Side-chain replacements in an antibody Fv against a phage HNHc domain protein

The target was the HNHc domain containing protein of an uncultured Caudovirales phage.

Target sequence: MTDKSDMIIKLRLEGKTYIEIQELTGASKGTISHHVGKGQKDKTRERRIRYRKDIKEHIRDVKECNPCVDCGKFFNYYVMQFDHLPQFEKKFNLARFHSHTLDLDIVNEEISKCDLVCANCHAERTHIRRIELEGNSDEIPDDELK

Starting Fv, with heavy and light chains each numbered sequentially: VH: QVQLQESGAEVMKPGASVKISCKATGYFFNLFYMEWMKQRPGGGLEYIGEILPQSGRTYYNEKFKGKATFTADTSSNTAYMQLSSLTSEDSAVYYCARRARTFLYWGQGTTLTVSS VL: DIELTQSPATLSVTPGDSVSLSCRASQSVNNNLHWYQQKSHEPPRLLIKYASLRASGIPSRFSGSGSGTDFTLSINSVETEDFGMYFCGQLTNKPLTFGGGTKLEIK

Structure prediction before any mutation:
Amino acid sequence: MTDKSDMIIKLRLEGKTYIEIQELTGASKGTISHHVGKGQKDKTRERRIRYRKDIKEHIRDVKECNPCVDCGKFFNYYVMQFDHLPQFEKKFNLARFHSHTLDLDIVNEEISKCDLVCANCHAERTHIRRIELEGNSDEIPDDELK
Amino acid sequence: QVQLQESGAEVMKPGASVKISCKATGYFFNLFYMEWMKQRPGGGLEYIGEILPQSGRTYYNEKFKGKATFTADTSSNTAYMQLSSLTSEDSAVYYCARRARTFLYWGQGTTLTVSS
Amino acid sequence: DIELTQSPATLSVTPGDSVSLSCRASQSVNNNLHWYQQKSHEPPRLLIKYASLRASGIPSRFSGSGSGTDFTLSINSVETEDFGMYFCGQLTNKPLTFGGGTKLEIK
């Protein structure tokens, strides 16, 4: 599988049209159809499942092999969260990466915009940011009463 | 598949500085802490500290503050440790390692000899 | 800092003997204590994780026990390839710490 054919398959799995794939890769419609056309659906589904699994395992490794930036402790992946830093533009939700990409390099770029923090420290960060945007108001925002 | 390649052995005089490199392949260098360890002949392992290449965030064991300085070059996937004001106490094998939960992916080690 | 104290410093044995190595932590690490083997001129290799679980590919003659502060590595019927250094270590709290090691050598 060449780099170009792998890109074509990944873009199609992300929902791109043949025209969009042509614009992004320079490949002909014939080349695109060769890789993702009729008769390739079972192999394309198997590749999508593999790509999603590989990315999911990688995200779990990042979460479990690194400590929380704030408290310095290690936790299981389901406690660890990516806190997008405000100076970077968020492109997608890492928890739902498969809705946006099957390209690990794109996932890693998004991870690099984040601090990794445990759920408790993430909640503390979120609260502090809210206070800073609202000032030291004594009023409780409506979304906190839910 | 994680591989860490350290720079070669060094022989240095007291008072000098040395910079040990650690080139990483087989994983995304930016996203994982790089650990540094010291081991004297026949001795135990001493943790020097770590760096996260993405941010440059560091931690230094108190025993090595002022002795060791970490940097990382994300364009070449290479971490560096500089040891300053060398003495005979600094003669040891130095390892870089990428941390996992229960073990480390180790470099091959860099032997440093400090002698007059 | 969590200190790990290993004993004995040296074990001199004949192949076929069974041995136990001790590691004591200065404060509880629950089961977050791991055992490593180091041969000459090599980095350490994981033997036992979480006090009692053998790492992949480790022979069944190696076993670990303990929790909290007192841990034991046992080698049933030592083989010639087993001679070398053994370390306990904890990787949960910074600074990361290792025991001083136990040298297993041929009598």

Every structure and binding effect described here was predicted by computation rather than measured.

(1) Given tyrosine in place of heavy Leu31 and Arg57, and leucine in place of heavy Arg99, the mutant was expected to fall far short of the starting design in binding. Leu31 had rested against target Asn108, Ile111 and Ser112, and Arg99 against target Phe74, while Arg57 grazed target Val69. No reliable complex emerged to show which replacement was responsible.

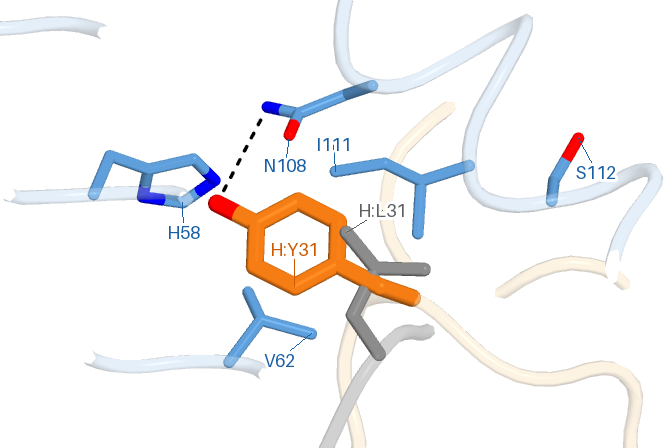
Tyrosine (orange) in place of heavy Leu31 (gray), with target residues including Asn108, Ile111 and Ser112 in blue. These views use one predicted model apiece and draw its polar contacts as dashes; some don't hold up in repeat predictions, and the text doesn't count them.

(2) The predicted effect on binding of valine in place of heavy Gln54 and tryptophan in place of heavy Arg101 was strongly negative. Valine still met target Ser112 but lacked glutamine's hydrogen bonds to the target backbone at Ser112 and Cys114. Tryptophan gave up arginine's hydrogen bond to target Asn76 and only brushed target Glu64 and Cys65.

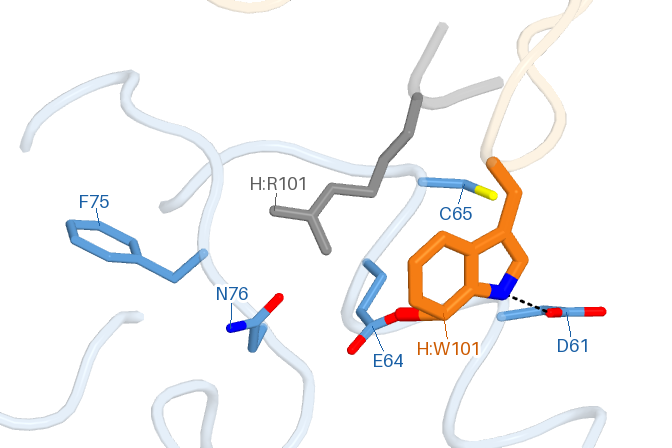
Tryptophan in place of heavy Arg101, with target Glu64, Cys65 and Asn76.

(3) With glycine in place of heavy Ala100, serine in place of light Asn93 and arginine in place of light Lys94, modelled affinity appeared higher, and the replacements were carried forward. Unlike lysine, Arg94 lay against target Pro67 and Gly72. Ser93 grazed target Phe74, which gained a backbone hydrogen bond with light Thr92. Gly100, like alanine, hardly met the target. Recruiting the light chain plausibly outweighed heavy Arg101's lost bond to target Asn76.

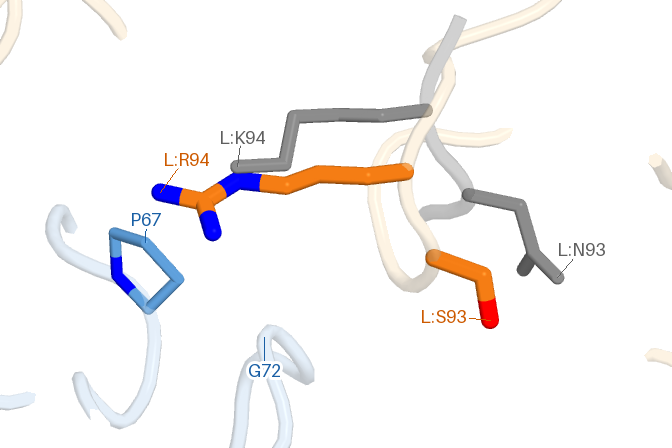
Arginine in place of light Lys94 and serine in place of light Asn93, with target Pro67 and Gly72.

(4) Given leucine in place of both heavy Tyr33 and Arg101, the mutant was expected to bind far less well than the best design so far. Tyr33 had contacted target Asn66 and Pro67, and Arg101 had formed salt bridges with target Asp61 and Glu64. The new arrangement was uncertain, but leucine has no charge to offer these acids.

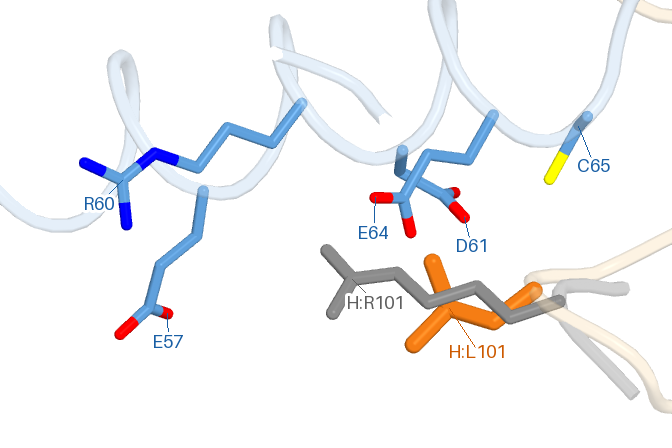
Leucine in place of heavy Arg101, with target Asp61 and Glu64.

(5) The computed effect of glutamate in place of heavy Phe32, proline in place of heavy Gly100 and tyrosine in place of light Leu91 was strongly negative, with no dependable binding geometry. Phe32 had covered target Asp61, Val62 and Cys65, where glutamate might have been repelled. Proline may also have strained the third heavy-chain binding loop, CDR-H3.

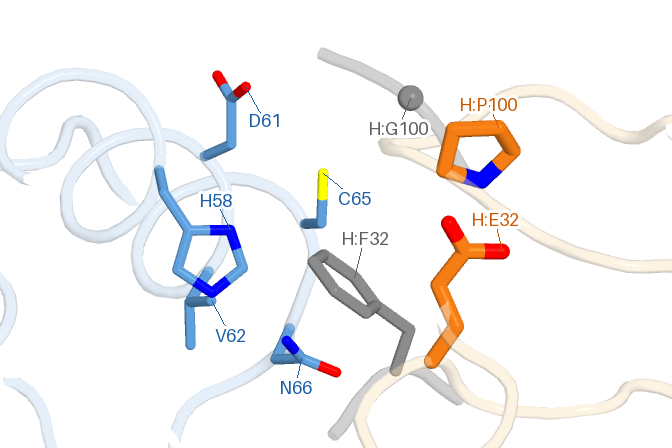
Glutamate in place of heavy Phe32 and proline in place of heavy Gly100, with target Asp61, Val62 and Cys65.

(6) With histidine in place of heavy Phe28 and isoleucine in place of heavy Arg98, predicted affinity was much lower. Histidine settled against target His58 and Leu104, whereas phenylalanine had only skimmed target Asn108. Isoleucine, however, lost arginine's salt bridge to target Asp61, perhaps the costlier change.

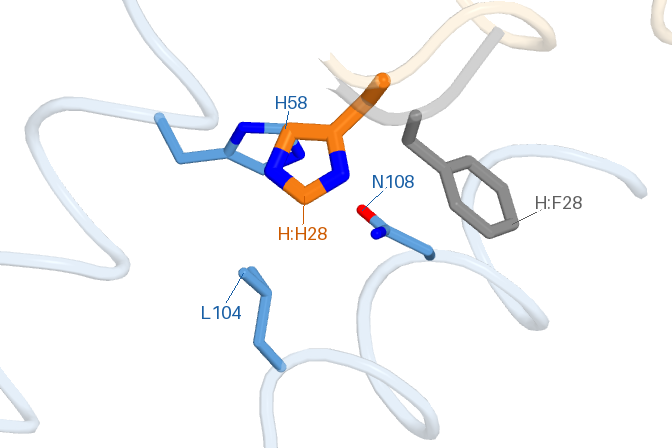
Histidine in place of heavy Phe28, with target His58, Leu104 and Asn108.

(7) Given leucine in place of heavy Gly100 and tyrosine in place of heavy Arg101, binding was expected to weaken greatly. The Fv could not be placed with confidence. Tyrosine could not reproduce the salt bridges to target Asp61 and Glu64, and leucine may have crowded target Cys65.

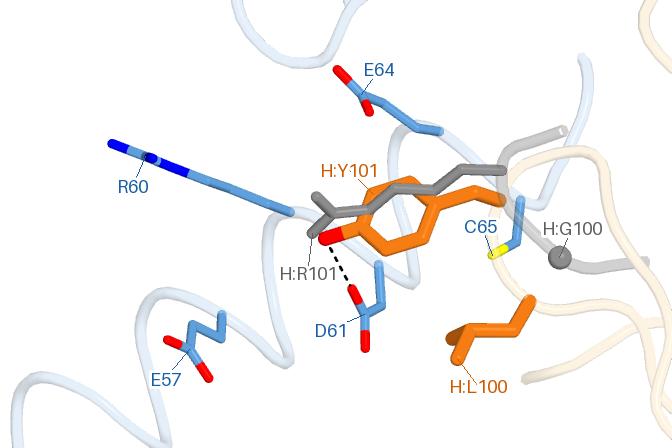
Tyrosine in place of heavy Arg101 and leucine in place of heavy Gly100, with target Asp61, Glu64 and Cys65.

(8) The modelled effect of tyrosine in place of heavy Leu31 and arginine in place of heavy Gly100 was strongly negative. Leucine had fitted against target Asn108 and Ile111, and glycine beside target Cys65. The larger side chains possibly lacked room, although no trustworthy structure was available to show this.

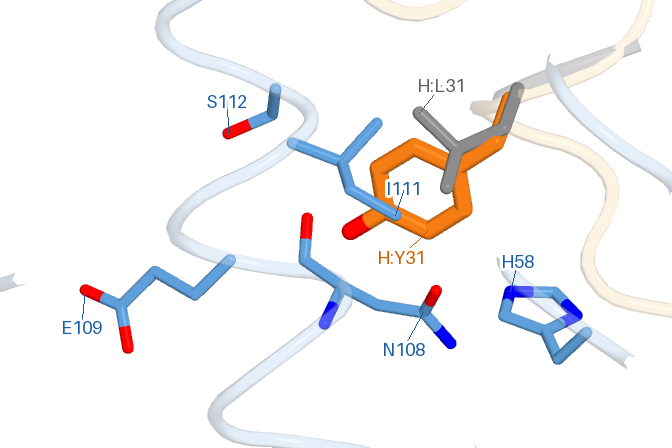
Tyrosine in place of heavy Leu31, with target Asn108, Ile111 and Ser112.

(9) Given glutamate in place of heavy Tyr33, glycine in place of heavy Arg99 and serine in place of light Thr92, the mutant was expected to fall far short of the best design so far. Its contacts remained unresolved. Removing the ring from target Pro67 and the long arginine chain from target Phe74 probably reduced nonpolar contact with this loop.

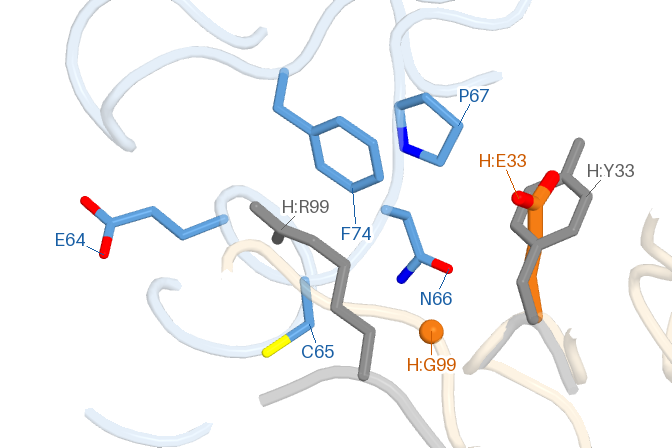
Glutamate in place of heavy Tyr33 and glycine in place of heavy Arg99, with target Asn66, Pro67 and Phe74.

(10) The predicted effect of tryptophan in place of heavy Tyr33 and aspartate in place of heavy Phe103 was positive, and both were retained. Tryptophan preserved the backbone hydrogen bond to target Asn66 and the contacts with target Asn66 and Pro67, perhaps covering them more fully. Position 103 stayed off the target, while heavy Arg101 newly reached target Glu57 and Arg60. Either replacement could have contributed.

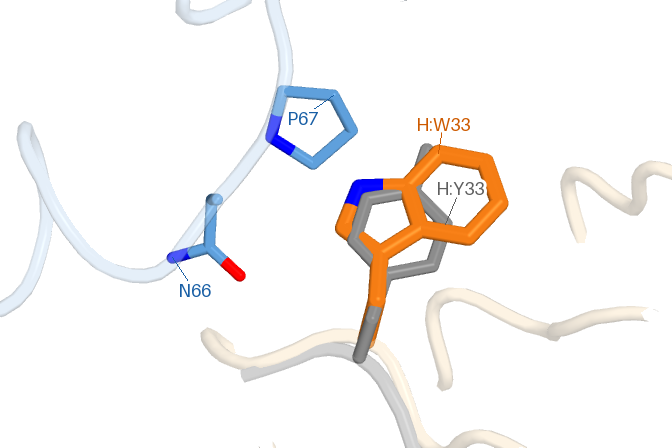
Tryptophan in place of heavy Tyr33, with target Asn66 and Pro67.

(11) With leucine in place of heavy Phe28 and aspartate in place of heavy Glu50, computed affinity seemed about the same, and neither was kept. Leucine loosened the contact with target Asn108, and the shorter acid lost a marginal one with target Pro67. Elsewhere, heavy Arg99 gained a hydrogen bond to the target backbone as heavy Arg101 lost one, possibly an even exchange.

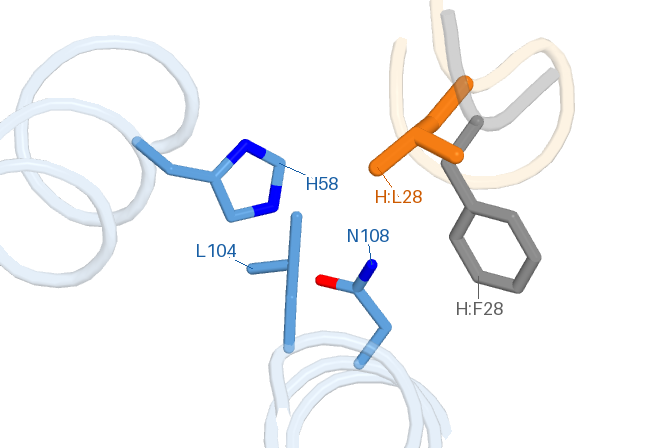
Leucine in place of heavy Phe28, with target His58, Leu104 and Asn108.

(12) Given tyrosine in place of heavy Gln54 and valine in place of heavy Arg101, the mutant was expected to bind less well. Tyrosine stayed against target Ser112 without glutamine's hydrogen bonds. Short, uncharged valine exchanged salt bridges with target Glu57, Asp61 and Glu64 for faint contact with target Glu64 and Cys65.

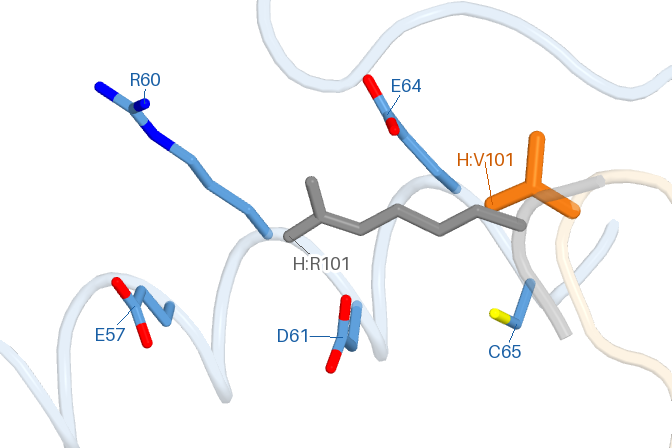
Valine in place of heavy Arg101, with target Glu57, Asp61 and Glu64.

(13) The modelled effect of tyrosine in place of heavy Phe32 and serine in place of heavy Thr102 was positive, and both were carried forward. Tyrosine kept the ring against target Val62 and Cys65 and added packing and a hydrogen bond with target Asp61. Position 102 made no lasting contact before or after, so tyrosine's hydroxyl was the likelier cause, though it was not tested alone.

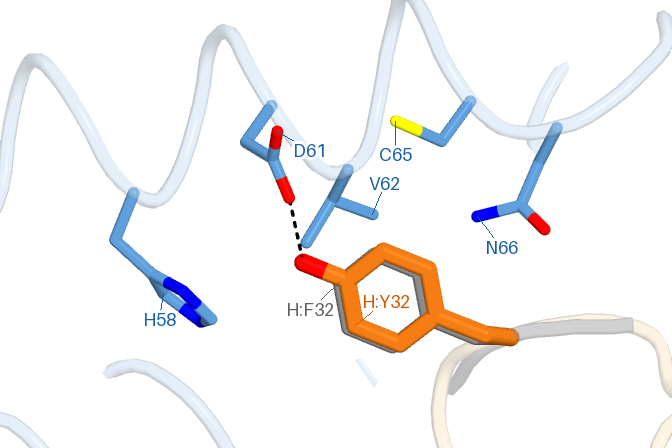
Tyrosine in place of heavy Phe32, with target Asp61, Val62 and Cys65.

(14) With glutamine in place of heavy Arg101 and tyrosine in place of light Arg94, predicted affinity was much lower. Glutamine merely brushed target Asp61 and Glu64, suggesting that polarity could not substitute for charge. Tyrosine lay against target Pro67 and Gly72 but lost the backbone hydrogen bond to the latter.

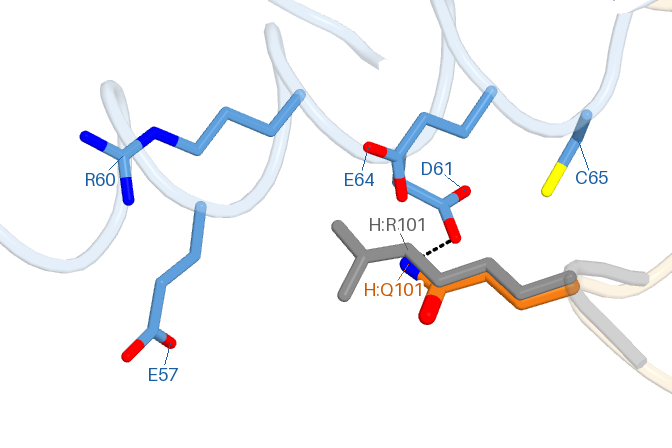
Glutamine in place of heavy Arg101, with target Asp61, Glu64 and Cys65.

(15) Given histidine in place of heavy Tyr32, proline in place of heavy Gly100 and methionine in place of light Leu91, binding was expected to be far weaker. No convincing complex was obtained. Leu91 had only grazed target Phe74, so disruption of tyrosine's bond to target Asp61, or stiffening by proline, seemed more probable causes.

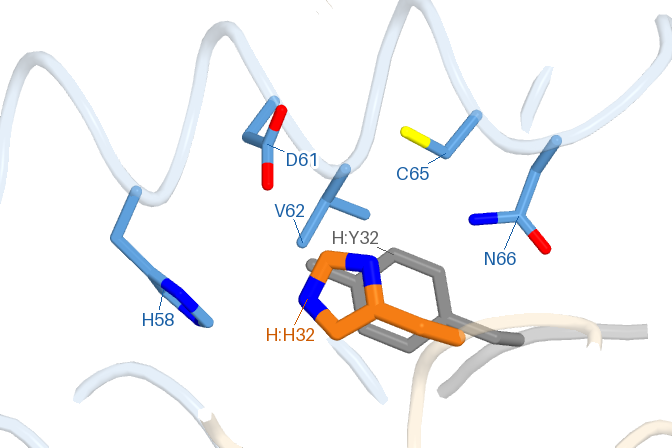
Histidine in place of heavy Tyr32, with target Asp61, Val62 and Cys65.

(16) The computed effect of arginine in place of heavy Leu31 and tyrosine in place of heavy Trp33 was strongly negative. Arginine kept contact with target Ile111 but left target Asn108. Tyrosine lacked the backbone hydrogen bond to target Asn66 that it had made in earlier designs, and heavy Arg101 lost its salt bridge to target Asp61, suggesting a wider shift.

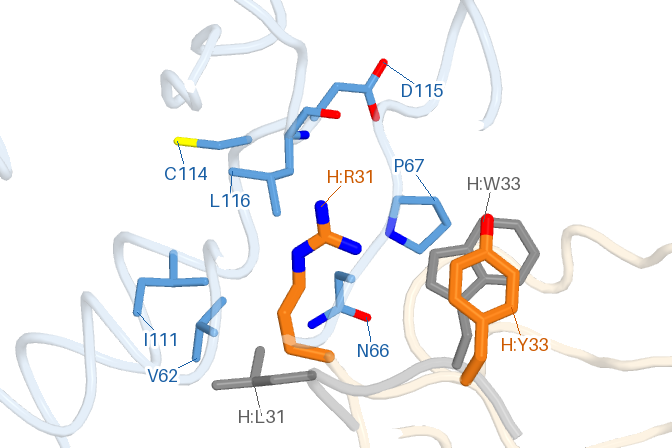
Arginine in place of heavy Leu31 and tyrosine in place of heavy Trp33, with target Asn66, Pro67 and Ile111.

(17) With tyrosine in place of heavy Phe28 and lysine in place of light Arg94, modelled affinity appeared lower. Tyrosine still met target Asn108 but withdrew from target His58 and Leu104, perhaps because its hydroxyl suited that patch poorly. Lysine lost arginine's hold on target Gly72, and heavy Arg101 again parted from target Asp61.

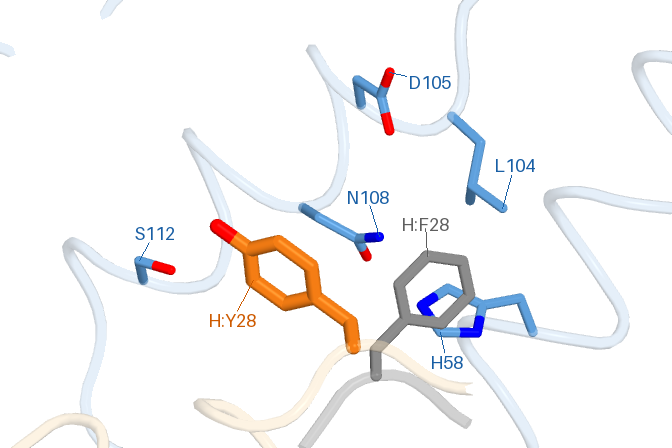
Tyrosine in place of heavy Phe28, with target His58, Leu104 and Asn108.

Mutant 13 was the best overall, with a confidently modelled interface and far better predicted binding than the starting design. It carried the new residues heavy Tyr32, Trp33, Gly100, Ser102 and Asp103, and light Ser93 and Arg94.

Final sequence: VH: QVQLQESGAEVMKPGASVKISCKATGYFFNLYWMEWMKQRPGGGLEYIGEILPQSGRTYYNEKFKGKATFTADTSSNTAYMQLSSLTSEDSAVYYCARRGRSDLYWGQGTTLTVSS VL: DIELTQSPATLSVTPGDSVSLSCRASQSVNNNLHWYQQKSHEPPRLLIKYASLRASGIPSRFSGSGSGTDFTLSINSVETEDFGMYFCGQLTSRPLTFGGGTKLEIK

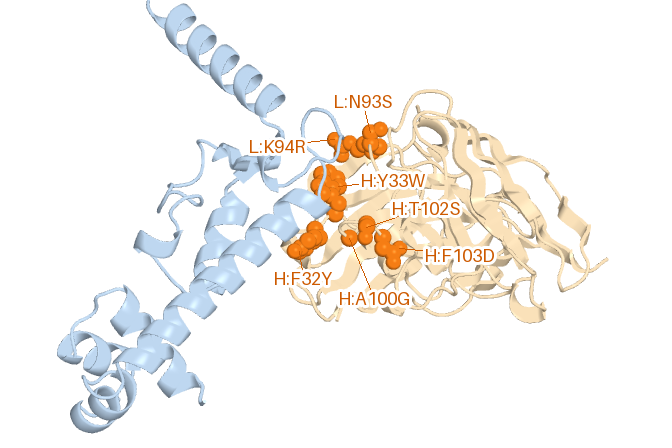
The final complex, with the target pale blue, the Fv pale orange and side chains differing from the start as orange spheres.

The predictions favored a hydrophobic and aromatic first heavy-chain loop: Phe28 against target His58, Leu104 and Asn108, Leu31 against target Asn108 and Ile111, Tyr32 bonded to target Asp61, and Trp33 over target Pro67, with the backbone at positions 31 and 33 holding target Asn66. They also favored a positive arginine at heavy 101, facing target Asp61 and Glu64, beside a small residue at heavy 100. Heavy Gln54 met target Ser112, heavy Arg57 paired with target Asp115, and heavy Arg99 joined light Thr92, Ser93 and Arg94 along the target loop from Gly72 to Phe74.

Predicted binding fell whenever a mutant removed heavy Arg101 or Gln54, enlarged heavy Leu31, lost the ring at heavy 33, put proline or bulk at heavy 100, or gave up light Arg94. Because replacements always came in combination, each of these preferences remained an inference.